# Shaping a nanobody against a bacterial protein adenylyltransferase

Target, a bacterial protein adenylyltransferase: MRYIDQLIADFKKILKDNKKILAEKLAEILDNVNYLHPFREGNGRTQREFLRLLALEKGLTLNLNPPDNESVYERYMKGTIESDVKTLTELIFELINRNEK

Starting nanobody, numbered sequentially along the chain: QVQLVESGGGLVQPGGSLRLSCVDSRSITGIKYRNWYRQAPGKERELVAALLSGGGTFYADSVKGRFTISRDNAKNTVYLQMRDLKPEDTAVYYCNLKLLRPGAIDPWGQGTQVTVSS

This is the structural model for those sequences.
Amino acid sequence: MRYIDQLIADFKKILKDNKKILAEKLAEILDNVNYLHPFREGNGRTQREFLRLLALEKGLTLNLNPPDNESVYERYMKGTIESDVKTLTELIFELINRNEK
Amino acid sequence: QVQLVESGGGLVQPGGSLRLSCVDSRSITGIKYRNWYRQAPGKERELVAALLSGGGTFYADSVKGRFTISRDNAKNTVYLQMRDLKPEDTAVYYCNLKLLRPGAIDPWGQGTQVTVSS
């Protein structure tokens, strides 16, 4: 079993009210997906869509490139380029808490 | 350990231009990202620009519209074209390659000084 498959399986087991743990796992998944398939479509549109769908399974809204906040996209890009899982976790946690509904 | 060699730094007046080069003498393969960082005295090193594997680019907000990253695969060289330079661009500029291979040590250059002073 590939490590990324285990990460996704672990994510699916996390209860939706454990948002910090969800954010940590989403950041880890993002980093590992980018490790295997780095920005194949230039600026990561496919990676972001994949994470969006995972978050949606937990009833969460996650947009890493919102049109009204360039700071979010910059943090996502920098964190992804640098493999900075801690920064990505903080960003994802902020986004999923803000958009709980 | 892989060595990258930067060149093209120097002293330039505000509003001037410089083109930095980074030569990869080993012709490294399996490169995920081609990056330029900079570090001003007393500051943490910061990512300035990146060439992404799909052909996209990233620029820090402080340099957008003024800096351009590019490469020449035949010469194993990455460039940073800097225009409209400002005193706050003064720093040592480092090139860095982020590798695909698990456990690889990502190579860094020794740096080239850019000084923007009137």
């Amino acid at each position: 079993m590939r490590y990324i498959d285990q990460l996704i399986a672990d994510f699916k087991k996390i209860l939706k009210d454990n948002k910090k743990i969800l954010a940590e796992k989403l950041a880890e998944i993002l980093d590992n997906v980018n490790y295997l398939h780095p920005f194949r479509e230039g600026n990561g549109r496919t990676q972001r869509e994949f994470l969006r769908l995972l978050a949606l399974e937990k009833g969460l809204t996650l947009n890493l490139n919102p049109p009204d906040n360039e700071s979010v996209y910059e943090r996502y890009m920098k964190g992804t380029i640098e493999s900075d899982v801690k920064t990505l976790t903080e960003l994802i946690f902020e986004l999923i808490n803000r958009n709980e509904k | 350990q892989v060595q990258l060699v930067e060149s093209g730094g120097g002293l330039v007046q505000p509003g001037g231009s410089l083109r930095l080069s980074c030569v990869d003498s080993r012709s490294i393969t399996g490169i995920k990202y081609r990056n330029w960082y900079r570090q001003a005295p007393g500051k943490e090193r910061e990512l300035v620009a990146a060439l992404l594997s799909g052909g996209g680019t990233f620029y820090a907000d402080s340099v957008k519209g003024r800096f351009t990253i590019s490469r020449d695969n035949a010469k194993n060289t990455v460039y940073l074209q800097m225009r409209d330079l400002k005193p706050e661009d003064t720093a040592v500029y480092y090139c860095n390659l982020k590798l695909l291979r698990p456990g690889a040590i990502d190579p860094w250059g020794q740096g080239t000084q850019v000084t923007v002073s009137s």

All structures and binding effects here are predictions from computer-built interfaces, not measurements.

## The three CDR loops

Problem: Does Y33->D + G54->P make this nanobody a better or a worse binder?

Solution: A worse one, by prediction. In the parent, binder Y33 hydrogen-bonds to target N34 and rests against P38, F39 and I81, while binder G54 grazes the target's loop at F39 and G42. The mutant cannot be placed reliably. Losing the ring or stiffening CDR2 could each be responsible, and the starting design remains the parent.

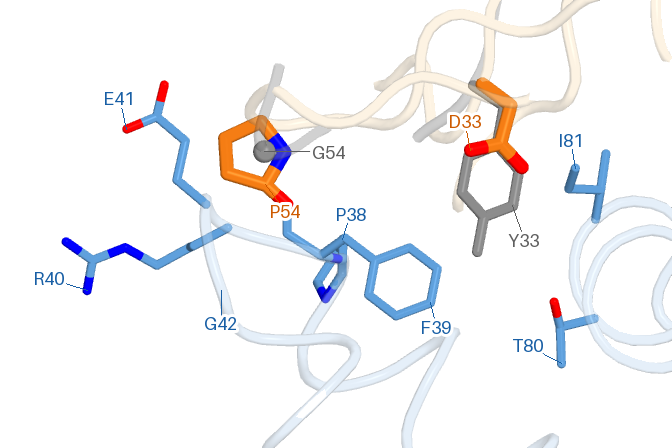
Y33->D + G54->P near target P38, F39, G42 and I81, with old side chains gray, new ones orange and target residues blue. Dashes in these pictures mark polar contacts in a single prediction; only those that persist from model to model count as bonds in the text.

Problem: Is there any binding benefit from P102->R?

Solution: Yes, a large predicted benefit. In CDR3, proline only leans on target Y35. Arginine keeps that contact and hydrogen-bonds to target N32, probably thanks to its long reach and polar tip. Binder Y33 and S53 also gain hydrogen bonds to the backbone of target F39. This mutant becomes the parent.

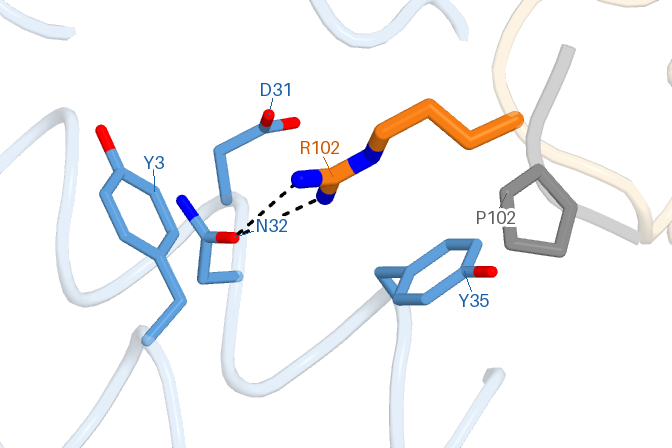
P102->R beside target D31, N32 and Y35.

Problem: Can I order L100->R without worrying about losing binding?

Solution: Yes, predicted binding holds steady. The CDR3 leucine only brushes target Y35 and P38. Arginine settles against P38, but its charge finds no partner. The parent is kept.

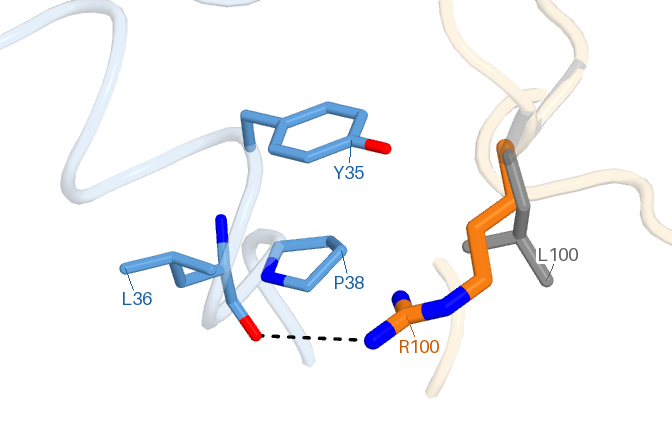
L100->R beside target Y35 and P38.

Problem: Before I put G54->D + R102->K on the order sheet, does it hurt binding?

Solution: Yes, binding is expected to suffer. Binder G54 makes a backbone hydrogen bond with target R40; aspartate instead lies against R40 and E41 and bonds to the backbone of E41 and G42. Binder K102 still touches target Y35 but lacks arginine's bond to N32. Binder Y33 and S53 also lose hydrogen bonds to target F39. These losses may outweigh the gains, though neither substitution can be blamed alone. The parent stands.

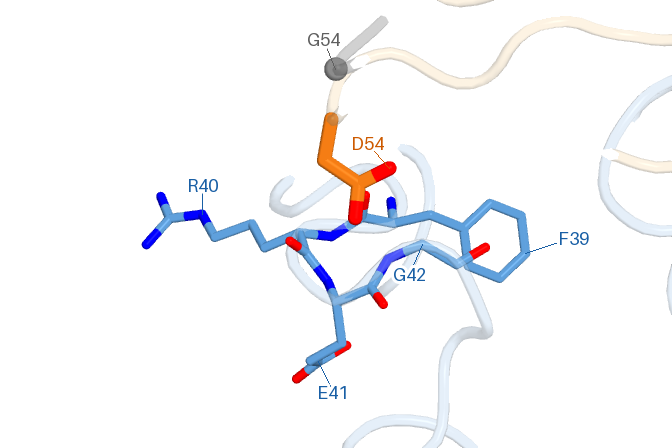
G54->D against target F39, R40, E41 and G42.

Problem: Does K32->M + S53->G improve complementarity at the interface?

Solution: Yes, modelled binding improves. Binder K32 touches only target P38, whereas methionine spreads across N34, Y35 and P38, a largely uncharged patch that plausibly suits a flexible, nonpolar chain. Binder G53 retains serine's backbone-to-backbone bond with target F39. In CDR3, K98 gains a hydrogen bond to target Y35, and R102 a salt bridge with target D31. The substitutions share the credit, and both pass into the new parent.

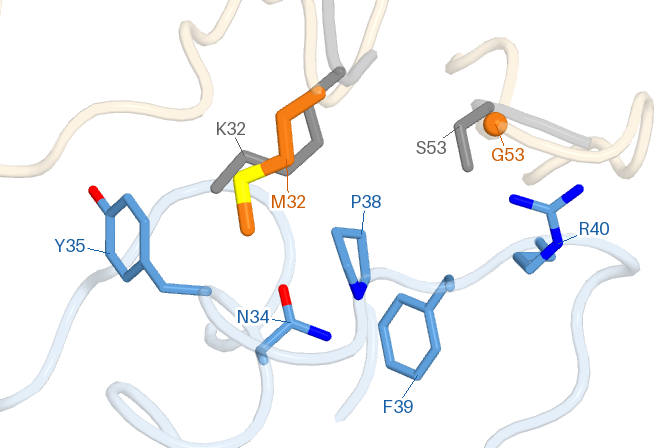
K32->M + S53->G near target N34, Y35, P38 and F39.

## The surface around target F39 and I81

Problem: Would L52->F give a better or a worse binder?

Solution: A better binder is predicted. The CDR2 leucine contacts target F39 and R40. Phenylalanine holds both and extends to M77 and I81, linking the target's loop to a hydrophobic helical surface. That broader coverage seems to outweigh losing the backbone bond between binder G53 and target F39. F52 is carried forward.

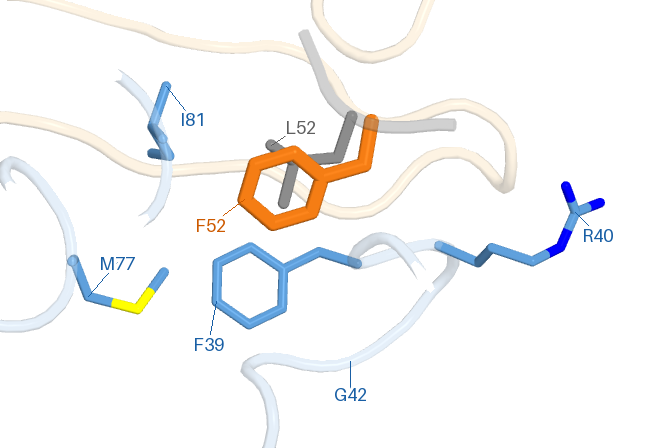
L52->F among target F39, R40, M77 and I81.

Problem: Does Y33->K + R101->G bring any binding benefit?

Solution: None; it is a severe predicted liability. The parent's Y33 hydrogen-bonds to target N34 and the F39 backbone while nestling among N34, P38, F39 and I81. Binder R101, in CDR3, merely skims target Y35. No trustworthy complex emerges for the mutant. Replacing the well-connected ring with a charge is the likelier cause, but the pair cannot prove it. The parent is unchanged.

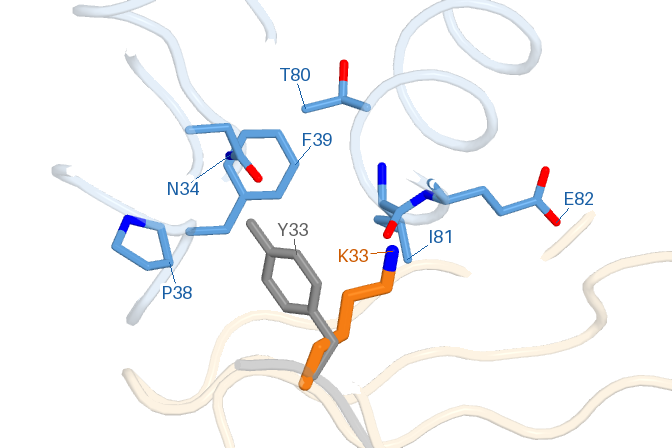
Y33->K, laid onto the parent's pose, near target N34, P38, F39 and I81.

Problem: Can I order Y33->L without risking binding?

Solution: No, predicted binding drops sharply. Leucine preserves the nonpolar contacts with target F39 and I81, but gives up N34, P38 and the tyrosine's hydrogen bonds. CDR2 contacts also rearrange, with binder F52 and G55 letting go of target R40. Hydrophobicity alone apparently cannot replace a long ring with a hydroxyl tip. The parent keeps Y33.

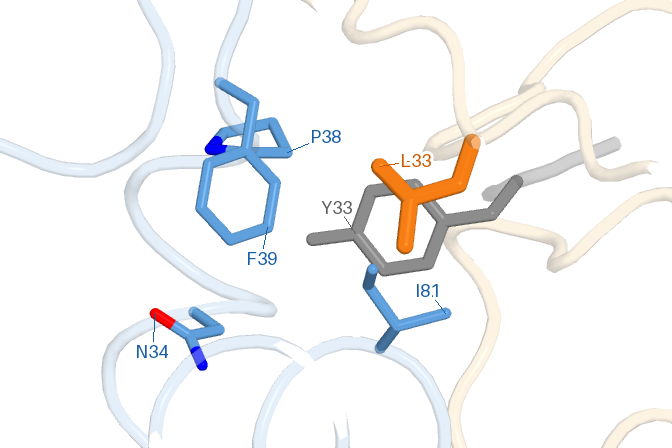
Y33->L among target N34, P38, F39 and I81.

Problem: Before F52->E goes on the order sheet, does it hurt binding?

Solution: Yes, binding suffers in the model. The phenylalanine's contacts with target F39, R40, M77 and I81 give way to a salt bridge with R48 and a hydrogen bond to the G44 backbone. The nanobody shifts, pulling its M32 off target Y35 and P38 and breaking its Y33 bond to target N34. A new charge pair seems poor compensation for the hydrophobic fit, so F52 stays.

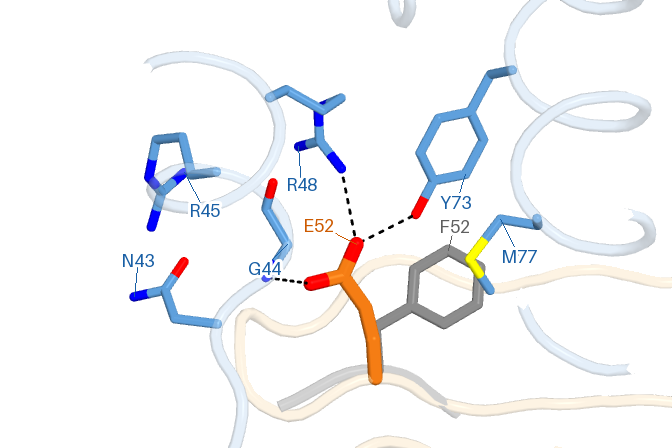
F52->E near target G44, R48 and M77, with the parent laid onto the new pose.

Problem: Does A50->G + F58->Y improve the fit to the target?

Solution: No, computed binding worsens greatly. In CDR2, A50 sits against target I81, which glycine hardly reaches. Binder F58 lies along target E74, M77, K78 and I81; tyrosine keeps all but E74. Binder K64 gains a salt bridge with E74, but binder M32 and Y33 lose target P38, and Y33 its bond to N34. The missing methyl, the added hydroxyl or both may unsettle the fit. Neither is kept.

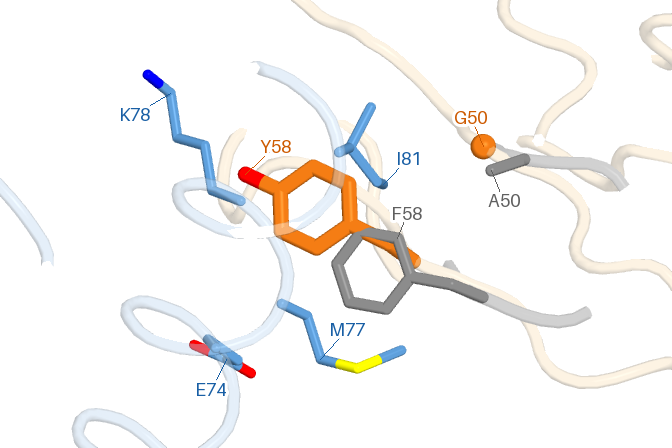
A50->G + F58->Y against target E74, M77, K78 and I81.

## CDR3 and the residues near target I81

Problem: Does L100->G leave us with a better or a worse binder?

Solution: Neither; it is predicted to stay comparable. Binder L100 has only glancing contact with target Y35 and P38, and glycine still grazes Y35. Since arginine is also neutral here, this side chain appears to contribute little. The parent is retained.

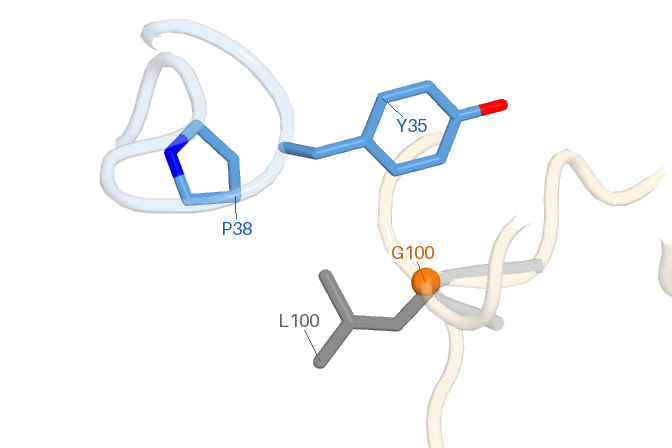
L100->G beside target Y35 and P38.

Problem: Any binding benefit from N35->D?

Solution: None; the model makes it a major liability. Binder N35, in CDR1, only just reaches target I81, and aspartate has no lasting target contact. Yet the nanobody moves, losing the hydrogen bond from its framework Y37 to target E82 and the backbone bonds from its G54 and G55 to target R40. The effect seems indirect, and N35 stays.

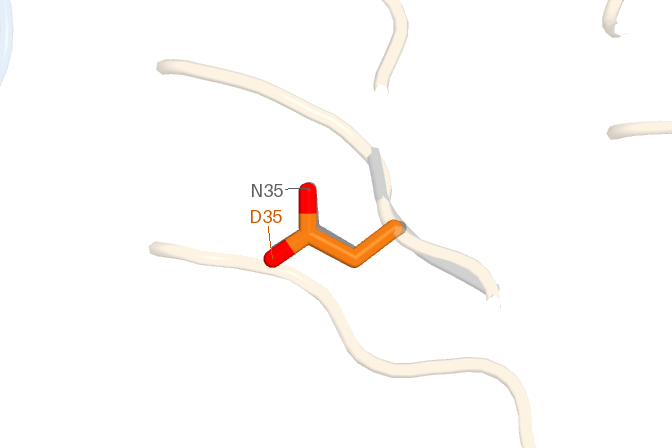
N35->D with the parent laid onto the new pose and no target residue close enough to draw.

Problem: Can I safely order A50->L?

Solution: No, binding is expected to fall steeply. Binder A50 already meets target I81 with just a methyl group, and with leucine the model finds no convincing arrangement. The larger side chain probably lacks room. The parent remains.

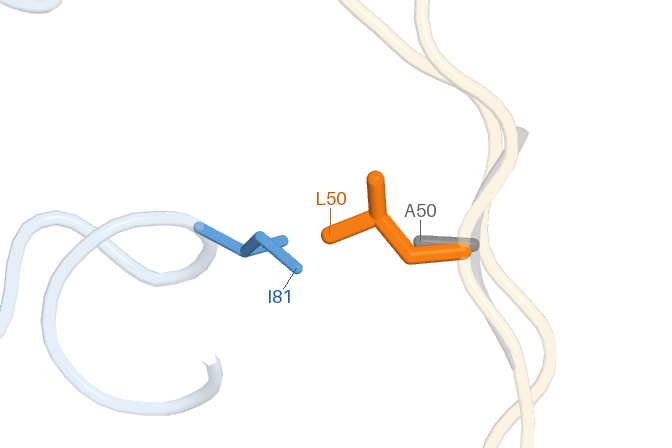
A50->L, laid onto the parent's pose, beside target I81.

Problem: Before I add Y33->N to the order, will it hurt binding?

Solution: Yes, predicted binding suffers. Asparagine can form hydrogen bonds but is probably too short to reach tyrosine's partners, target N34 and the F39 backbone. Only a faint touch on target I81 survives. The contacts do not explain why this costs less than leucine. Y33 is retained.

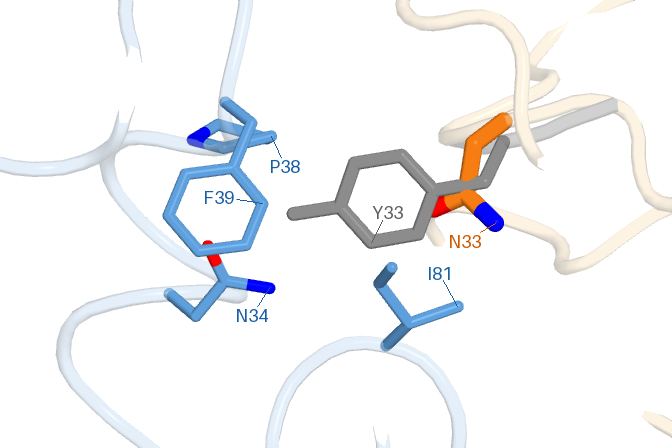
Y33->N near target N34, P38, F39 and I81.

Problem: Does A50->Y improve complementarity with the target?

Solution: No, modelled binding becomes much worse. A bulky ring replaces the binder's methyl against target I81, and the mutant has no dependable placement. Together with the leucine result, this suggests a tight space where bulk keeps the surfaces apart. The parent keeps A50.

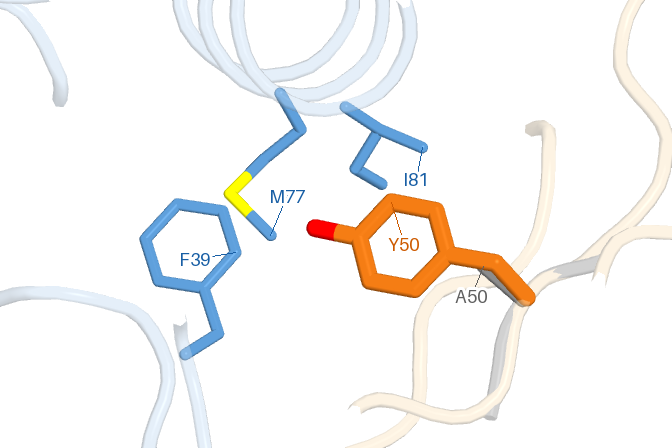
A50->Y, laid onto the parent's pose, near target F39, M77 and I81.

Problem: Is the nanobody a better or a worse binder with N35->A?

Solution: A far worse one, by prediction. Alanine loses the slight contact with target I81. Despite new contacts elsewhere, binder Y33 loses target P38 and its bond to the F39 backbone, and binder F52 leaves target R40. Since uncharged alanine and charged aspartate both fare badly, N35 may help position its neighbors, though its own target contact cannot explain this. The parent stands.

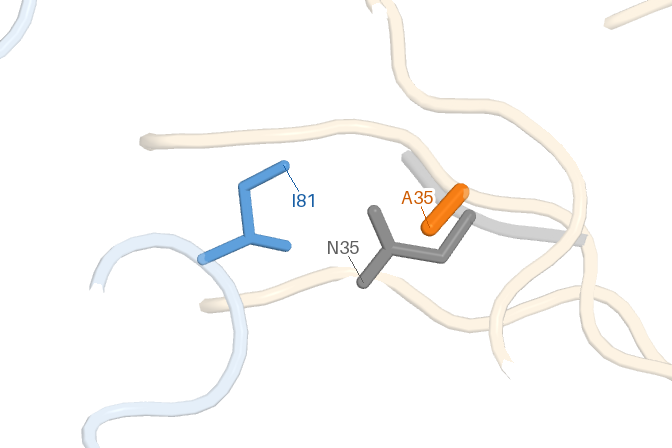
N35->A near target I81.

## The whole interface

The best design carries K32->M + L52->F + S53->G + P102->R. It is predicted to bind far better than the start, through a confidently modelled interface.

Final nanobody: QVQLVESGGGLVQPGGSLRLSCVDSRSITGIMYRNWYRQAPGKERELVAALFGGGGTFYADSVKGRFTISRDNAKNTVYLQMRDLKPEDTAVYYCNLKLLRRGAIDPWGQGTQVTVSS

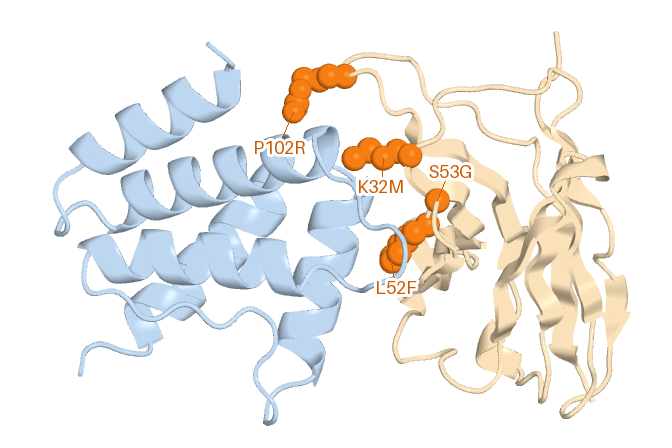
The final complex, with the target pale blue, the binder pale orange and side chains that differ from the start as orange spheres.

The predictions favor aromatic coverage of the target's P38, F39, M77 and I81. Binder position 33 wants tyrosine, which combines packing with hydrogen bonds to target N34 and F39. Position 52 prefers phenylalanine, spanning loop and helix. Binder F58 and framework L47 extend the coverage to target K78, while framework Y37 bonds to target E82.

Near target Y35, the models favor arginine at binder position 102, reaching target D31 and N32, with K98 bonding to Y35 itself. Methionine at binder position 32 fits alongside, although its benefit is seen only together with G53. The binder's G54, G55 and G56 hold target R40 through backbone hydrogen bonds.

The predictions argue against replacing binder Y33, putting glutamate at 52, enlarging A50 or changing N35. Binder position 100 tolerates both a large and a minimal residue, but N35 shows that little direct contact does not always make a position free to change.